# Side-chain swaps in a minibinder against an Actinomycetes recombinase

The target was a tyrosine-type recombinase/integrase from Actinomycetes.

Target sequence: MHDPRGGPRERRILRMAVELGMRRAEIAVGHSDDLVQDLTGWSIVAHGKGGKDRVLPLPESLAADLCALPAGWMFPGQVDGHLSPRWVGKLATRLLPGEWTLHSLRHRFADRAWEASDHDVFAVQDLLGHASPVTTRRYVPQANRDRLRAIVVAAAA

Starting binder sequence: DPFDYLENFDFDDDTPPEERRAFRRAARAARRGPRFRSVEDVRAFLERFGLYGYINYYAQQFLLVQQQ

Here is the predicted structure of the unmutated complex.
Amino acid sequence: MHDPRGGPRERRILRMAVELGMRRAEIAVGHSDDLVQDLTGWSIVAHGKGGKDRVLPLPESLAADLCALPAGWMFPGQVDGHLSPRWVGKLATRLLPGEWTLHSLRHRFADRAWEASDHDVFAVQDLLGHASPVTTRRYVPQANRDRLRAIVVAAAA
Amino acid sequence: DPFDYLENFDFDDDTPPEERRAFRRAARAARRGPRFRSVEDVRAFLERFGLYGYINYYAQQFLLVQQQ
Repeated sequence: MHDPRGGPRERRILRMAVELGMRRAEIAVGHSDDLVQDLTGWSIVAHGKGGKDRVLPLPESLAADLCALPAGWMFPGQVDGHLSPRWVGKLATRLLPGEWTLHSLRHRFADRAWEASDHDVFAVQDLLGHASPVTTRRYVPQANRDRLRAIVVAAAA
Repeated sequence: DPFDYLENFDFDDDTPPEERRAFRRAARAARRGPRFRSVEDVRAFLERFGLYGYINYYAQQFLLVQQQ
């Protein structure tokens, strides 16, 4: 996946980008209150642009890592208690080879999810928190948690 | 207009400027450009604008818009 040369914090940032497709701004404001559980496992609420939240199922090992953190911000810092998105990006690039960035990892997740979903562009849009170019999409239900979990788990393998 | 979605694509804050510019040029060209039959056709189109790697998701967006 990626080189684990960094500490647990930096590795956690990379995992959230590559395994969940989260934006650096969403990672920066990750909070223990965002971790939710249902019958099939843990998920994280990603707080996207314009206050648009989405629920992202967590792979088991990432869920264990995040749930073990102390209550509060997952990445403590000086911006209202958490790291700035820019600083999150800088920490990540220290561990990435060549020209890779969190942006690159999010695209890698999108490509893996597209393959894992059998080319379901709407499910990938839901996972990435993107609007759709199809106006009738508003009548298509968001993919259920079980389907999204299957896609996320398969994309991480 | 579906093509307005592509021309006004909501890029993440850390998307490189050259990637944004290439995408927007491709979006403008696609408005009156060829009919795409597959993601592969769109990828070939996008490569002419300098978009390489990580482009399957972008290609999906172009194909979806054209199907409107």

All structures and binding effects described here were predicted by computation, and none was measured.

Mutant 1. D12K caused a large predicted loss against the starting design, the first parent. Binder Asp12, in a loop, had formed salt bridges with the target's Arg23 and Arg106. With lysine there, the binder could not be placed reliably. Putting a positive charge beside these arginines probably turned attraction into repulsion.

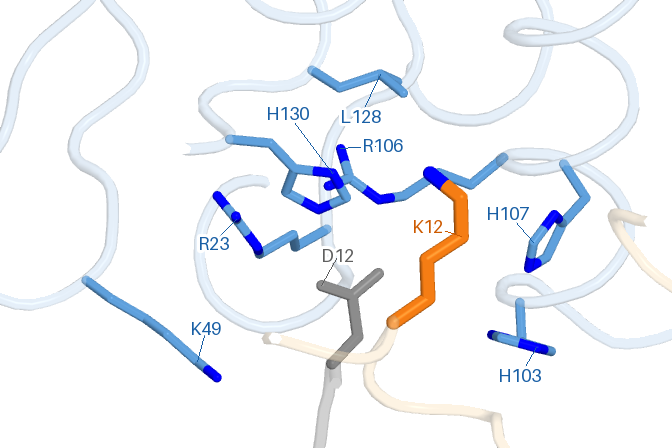
D12K laid onto the parent's pose near target Arg23 and Arg106, with the old side chain gray, the new one orange and target residues blue. Dashes in these pictures mark polar contacts in a single prediction; only those that persist from model to model count as bonds in the text.

Mutant 2. V65L was predicted to weaken binding. Val65, in the binder's fourth helix, had rested against target Pro133, whereas leucine only grazed Pro133 and Val134. Binder Tyr58 also lost its hydrogen bond to target His107. Both side chains are hydrophobic, so shape was the likelier cause: leucine branches farther from the backbone.

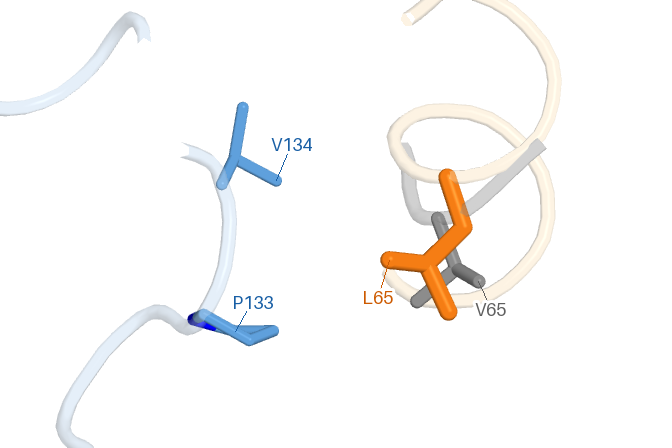
V65L beside target Pro133 and Val134.

Mutant 3. With D10M, the modelled interaction got much weaker. Asp10, in a binder loop, had made a salt bridge with Lys49 on a target strand. Methionine has no charge with which to replace it, and the mutant had no dependable binding position.

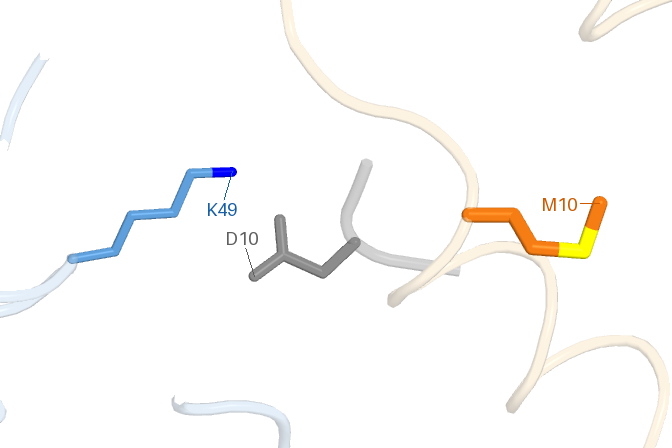
D10M superimposed on the parent's pose, with target Lys49.

Mutant 4. D10T gave a predicted loss. Threonine kept no consistent contact in place of the salt bridge to target Lys49, and the backbone hydrogen bond from binder Phe11 to that lysine vanished too. Farther away, binder Tyr57 left target Val124, and Tyr58 lost its hydrogen bond to target His107. A small polar group seemed a poor substitute for the negative charge.

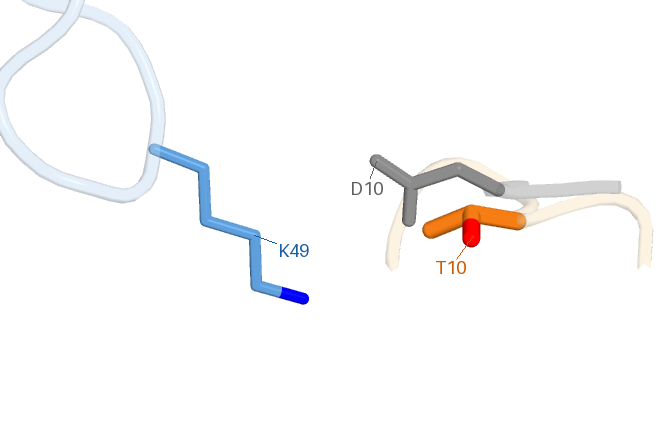
D10T next to target Lys49.

Mutant 5. The modelled interaction weakened with T15V. Valine lay against target His103, as the loop threonine had. Binder Pro16 lost contact with that histidine, while Asp14 gained a hydrogen bond to its backbone. Exchanging a hydroxyl for a methyl group may have rearranged the loop, although these mixed changes did not clearly explain the loss.

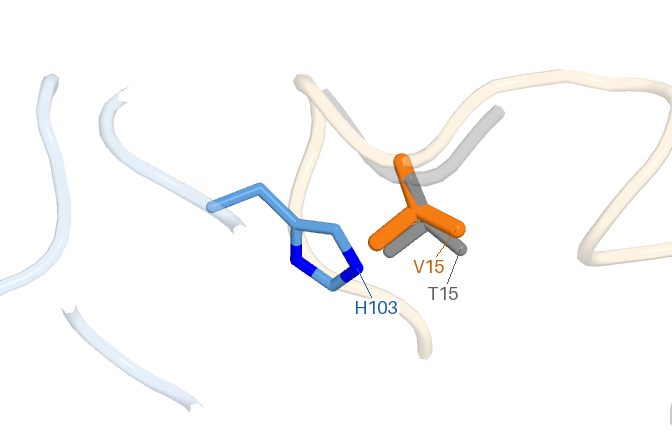
T15V alongside target His103.

Mutant 6. D10Y was predicted to weaken binding greatly, so the starting design remained the parent. The aromatic ring could not reproduce the salt bridge to target Lys49, and no trustworthy complex emerged. Methionine, threonine and tyrosine differ widely in shape and polarity, which pointed to the missing carboxylate as their shared problem.

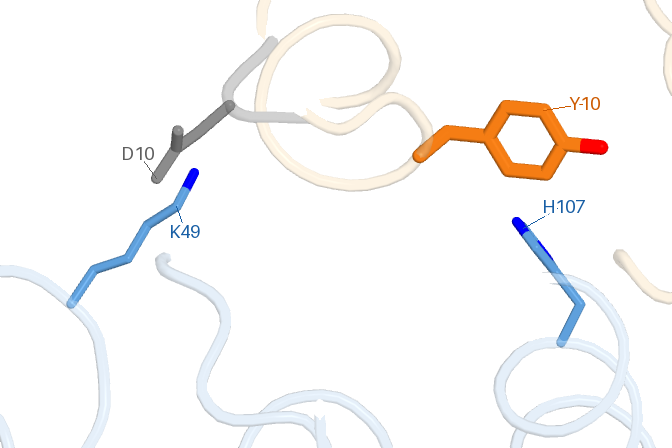
D10Y overlaid on the parent's pose, with target Lys49 and His107.

Mutant 7. N56Y produced a predicted loss. Asn56, in the binder's fourth helix, had only brushed target Asp111. Tyrosine reached target Trp114, Val124 and Leu128 and hydrogen-bonded to His130, but the binder shifted. Although its Ile55, Ala59 and Gln60 gained contacts, its Tyr57 left target Val124 and Leu128, and Tyr58 lost the hydrogen bond to target His107. The new ring apparently competed for a surface that Tyr57 already served.

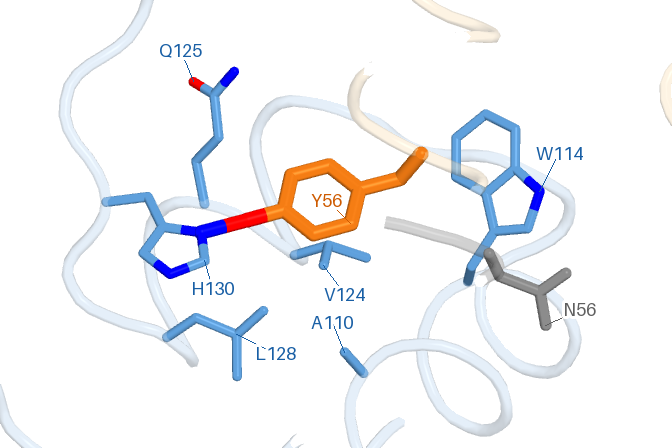
N56Y with the old binder laid onto the new pose, near target Trp114, Val124, Leu128 and His130.

Mutant 8. A large predicted loss followed D14L. Binder Asp14, in the acidic loop, had lain against target Arg24 and His103, and the leucine mutant could not be positioned with certainty. Leucine is similar in size but nonpolar, and probably suited this basic neighborhood poorly.

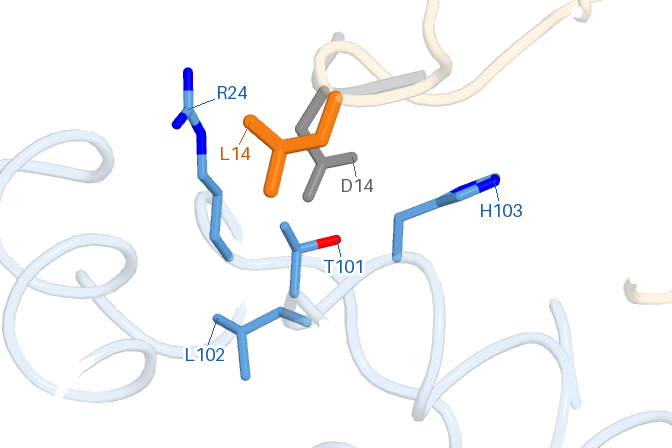
D14L among target Arg24, Thr101, Leu102 and His103.

Mutant 9. I55Y made the modelled interaction much weaker. Ile55, in the loop just before the binder's fourth helix, had only marginal contact with target Asp111, yet tyrosine left the binding position uncertain. So faint a contact did not explain the result, though the larger ring may have disturbed the loop.

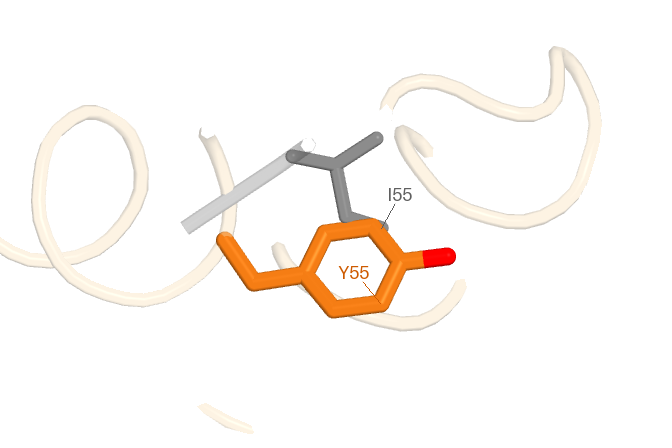
I55Y laid onto the parent's pose, with no target residue close enough to be drawn.

Mutant 10. Q61L was predicted to strengthen binding, and this mutant became the parent. Gln61, in the fourth helix, had skimmed target Val121, Gln125 and Pro133, and leucine likewise only skimmed Val121 and Gln125. Elsewhere, the backbones of binder Ile55 and Tyr57 gained hydrogen bonds to target Asp111, and Tyr57 reached target Val121, while binder Asp14 left target His103. Leucine, which favors helices, may have helped indirectly by seating this helix better.

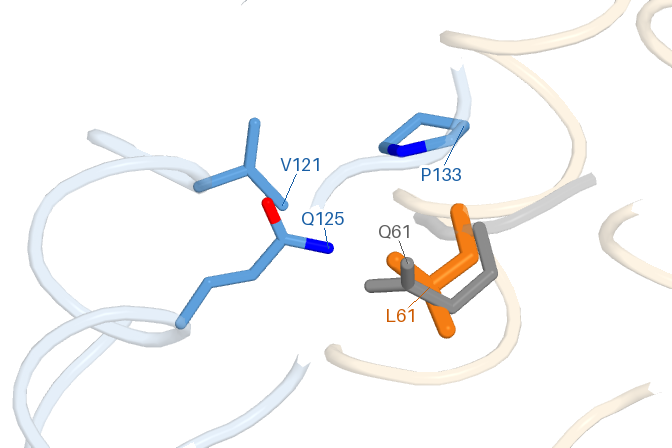
Q61L near target Val121, Gln125 and Pro133.

Mutant 11. Y5H left predicted binding about level with the Q61L parent and was not kept. Tyr5, in the first helix, had hydrogen-bonded to the backbone of target Ala131 and touched Ser132 and Pro133. Histidine met Pro133 and Thr135 instead. Binder Leu6 and Phe9 gained contact with Pro133, and Asp12 a hydrogen bond to target His130, while binder Glu19, Ile55 and Asn56 lost contacts. The gains and losses seemed to cancel.

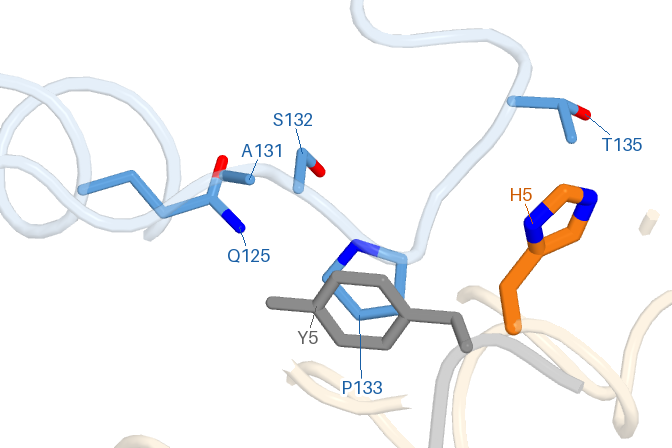
Y5H by target Ala131, Ser132, Pro133 and Thr135.

Mutant 12. For V65N, the prediction was weaker binding. Asparagine gave up valine's contact with target Pro133 and scarcely reached Val134. Binder Tyr54 gained contacts with target Arg106 and Ala110, but binder Ile55 and Asn56 lost theirs with target Asp111, and Tyr57 left Ala110. A polar amide was probably a poor partner for the nonpolar proline ring.

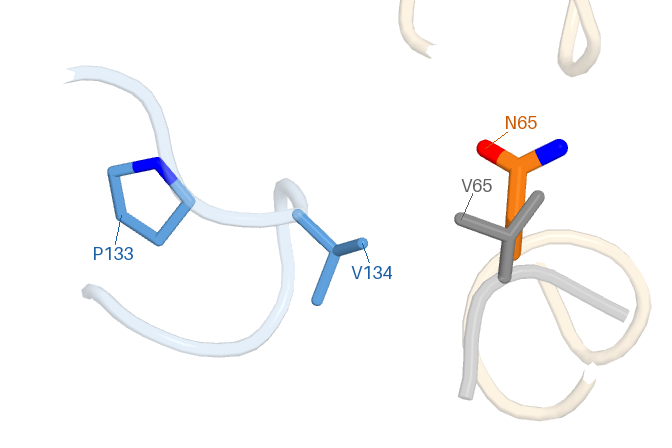
V65N facing target Pro133 and Val134.

Mutant 13. E19D brought a predicted loss. Glu19, in the binder's second helix, had hydrogen-bonded to target His103 and His107, whereas aspartate held no lasting contact. Binder Asp14 returned to His103, but Ile55 and Asn56 lost their backbone hydrogen bonds to target Asp111. The charge was unchanged, so the shorter side chain most likely lacked the reach.

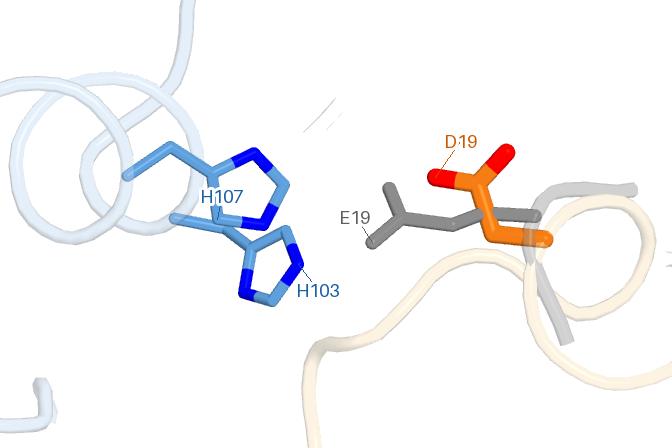
E19D with target His103 and His107.

Mutant 14. V65I made no appreciable difference to the modelled interaction, and valine was retained. Isoleucine preserved the contact with target Pro133, and binder Gln60 gained a hydrogen bond to target Trp114. Unlike leucine and asparagine, isoleucine shares valine's branch at the beta carbon, suggesting that this position preferred a nonpolar group close to the backbone.

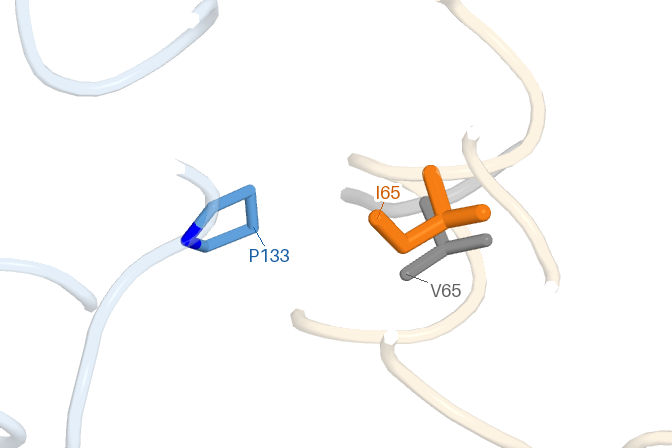
V65I adjacent to target Pro133.

Mutant 15. Predicted binding was essentially unchanged by Q68R, which was not carried forward. The binder's terminal glutamine had touched target Val134, while arginine found no regular partner. Binder Tyr5 gained contact with target Ala131 and Tyr57 a hydrogen bond to target Gln125, but the backbone bonds from Ile55 and Tyr57 to target Asp111 disappeared. The terminal contact appeared to matter little.

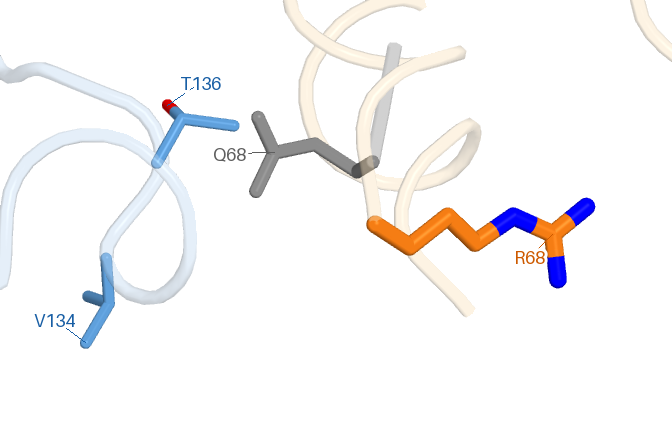
Q68R near target Val134 and Thr136.

Mutant 16. I55A gave a predicted gain, and the parent now carried Q61L+I55A. Ile55 had hydrogen-bonded to target Asp111 through its backbone, whereas alanine nestled against that residue. Binder Tyr5, Asp10 and Asp12 gained close contact with target Ala131, Lys49 and Arg106, respectively. Binder Glu19 lost its hydrogen bond to target His107, and Asn56 and Tyr57 gave up some contact with Asp111. Together with I55Y, this suggested that a small side chain let the loop settle more easily.

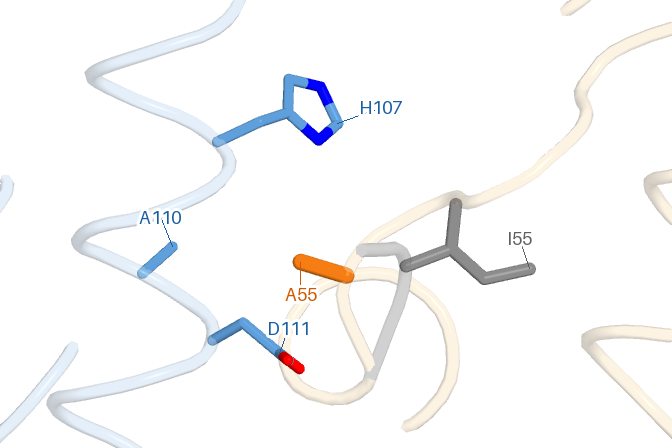
I55A beside target His107, Ala110 and Asp111.

Mutant 17. With Y57H, the modelled interaction became far weaker than the new parent's. Tyr57, in the fourth helix, had spanned target Ala110, Trp114, Val121, Val124, Gln125, Leu128 and His130, hydrogen-bonding to the last. Histidine still touched Ala110, Leu128 and His130 and bonded to His107, but it lost the rest. Binder Glu19 and Asn56 regained contacts as Tyr5 and Asp12 lost some. The smaller, more polar ring probably could not fill this largely hydrophobic patch.

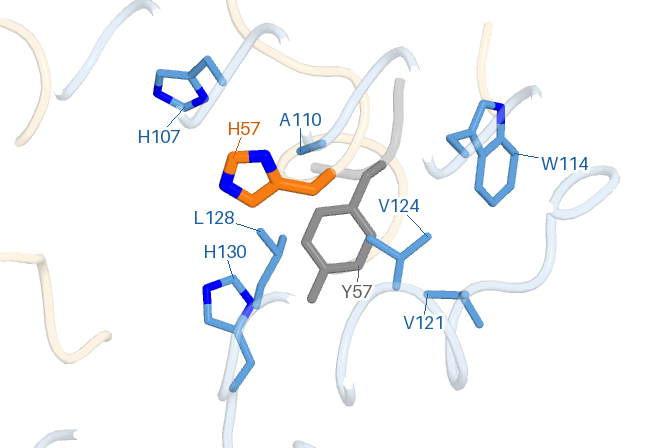
Y57H amid target His107, Ala110, Trp114, Val121, Val124, Leu128 and His130.

Mutant 18. D13N was about neutral for predicted binding, and the parent stood. Binder Asp13 had formed a salt bridge with target Arg24, while asparagine only brushed Arg24 and Lys49. This charge seemed more dispensable than others in the same loop, perhaps because the pairing was exposed to water.

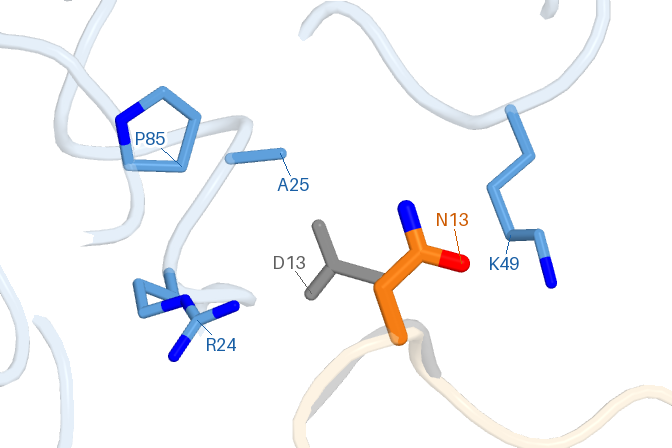
D13N near target Arg24, Ala25, Lys49 and Pro85.

Mutant 19. Y58N was predicted to weaken binding sharply. Tyr58, in the fourth helix, had leaned against target His107 and His130, and asparagine maintained neither contact. Binder Asp13 also lost its salt bridge to target Arg24, and Ala55 left target Asp111. The short amide presumably could not replace the broad aromatic surface offered to these histidines.

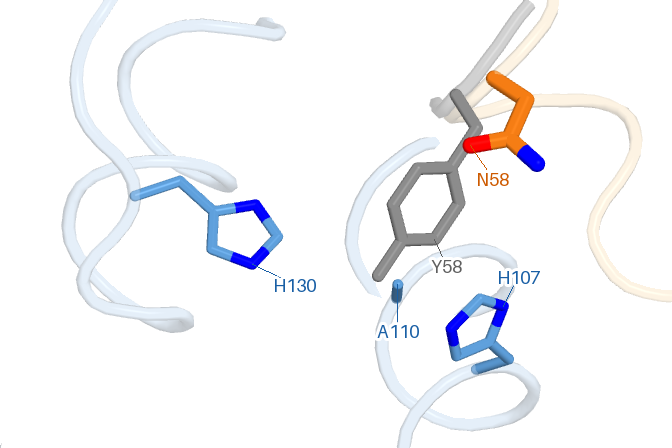
Y58N with target His107, Ala110 and His130.

The best design overall carried Q61L+I55A. It was predicted to bind far more strongly than the starting design, and its interface was modelled with confidence.

Final binder sequence: DPFDYLENFDFDDDTPPEERRAFRRAARAARRGPRFRSVEDVRAFLERFGLYGYANYYAQLFLLVQQQ

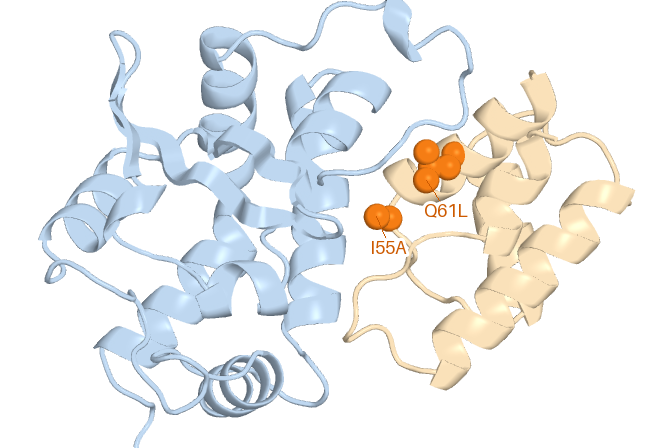
The whole final complex, with the target pale blue, the binder pale orange and the side chains that differ from the start shown as orange spheres.

For this target, the predictions favored an acidic binder loop facing the basic surface, with Asp10 paired to target Lys49, Asp12 to Arg23 and Arg106, and Asp14 beside Arg24 and His103. Threonine was preferred to valine at binder position 15, and position 19 needed the length of glutamate to reach target His103. In the fourth helix, they favored tyrosine at position 57 to cover the patch around target Trp114, Val124 and Leu128, and tyrosine at 58 against target His107 and His130. Valine or isoleucine at 65 suited target Pro133. Alanine at 55 and leucine at 61 each gave a predicted gain with little direct contact, while positions 5, 13 and 68 tolerated the swaps tried. The predictions argued against removing the charge at 10 or 14, reversing it at 12, shrinking the rings at 57 or 58, and adding bulky rings at 55 or 56.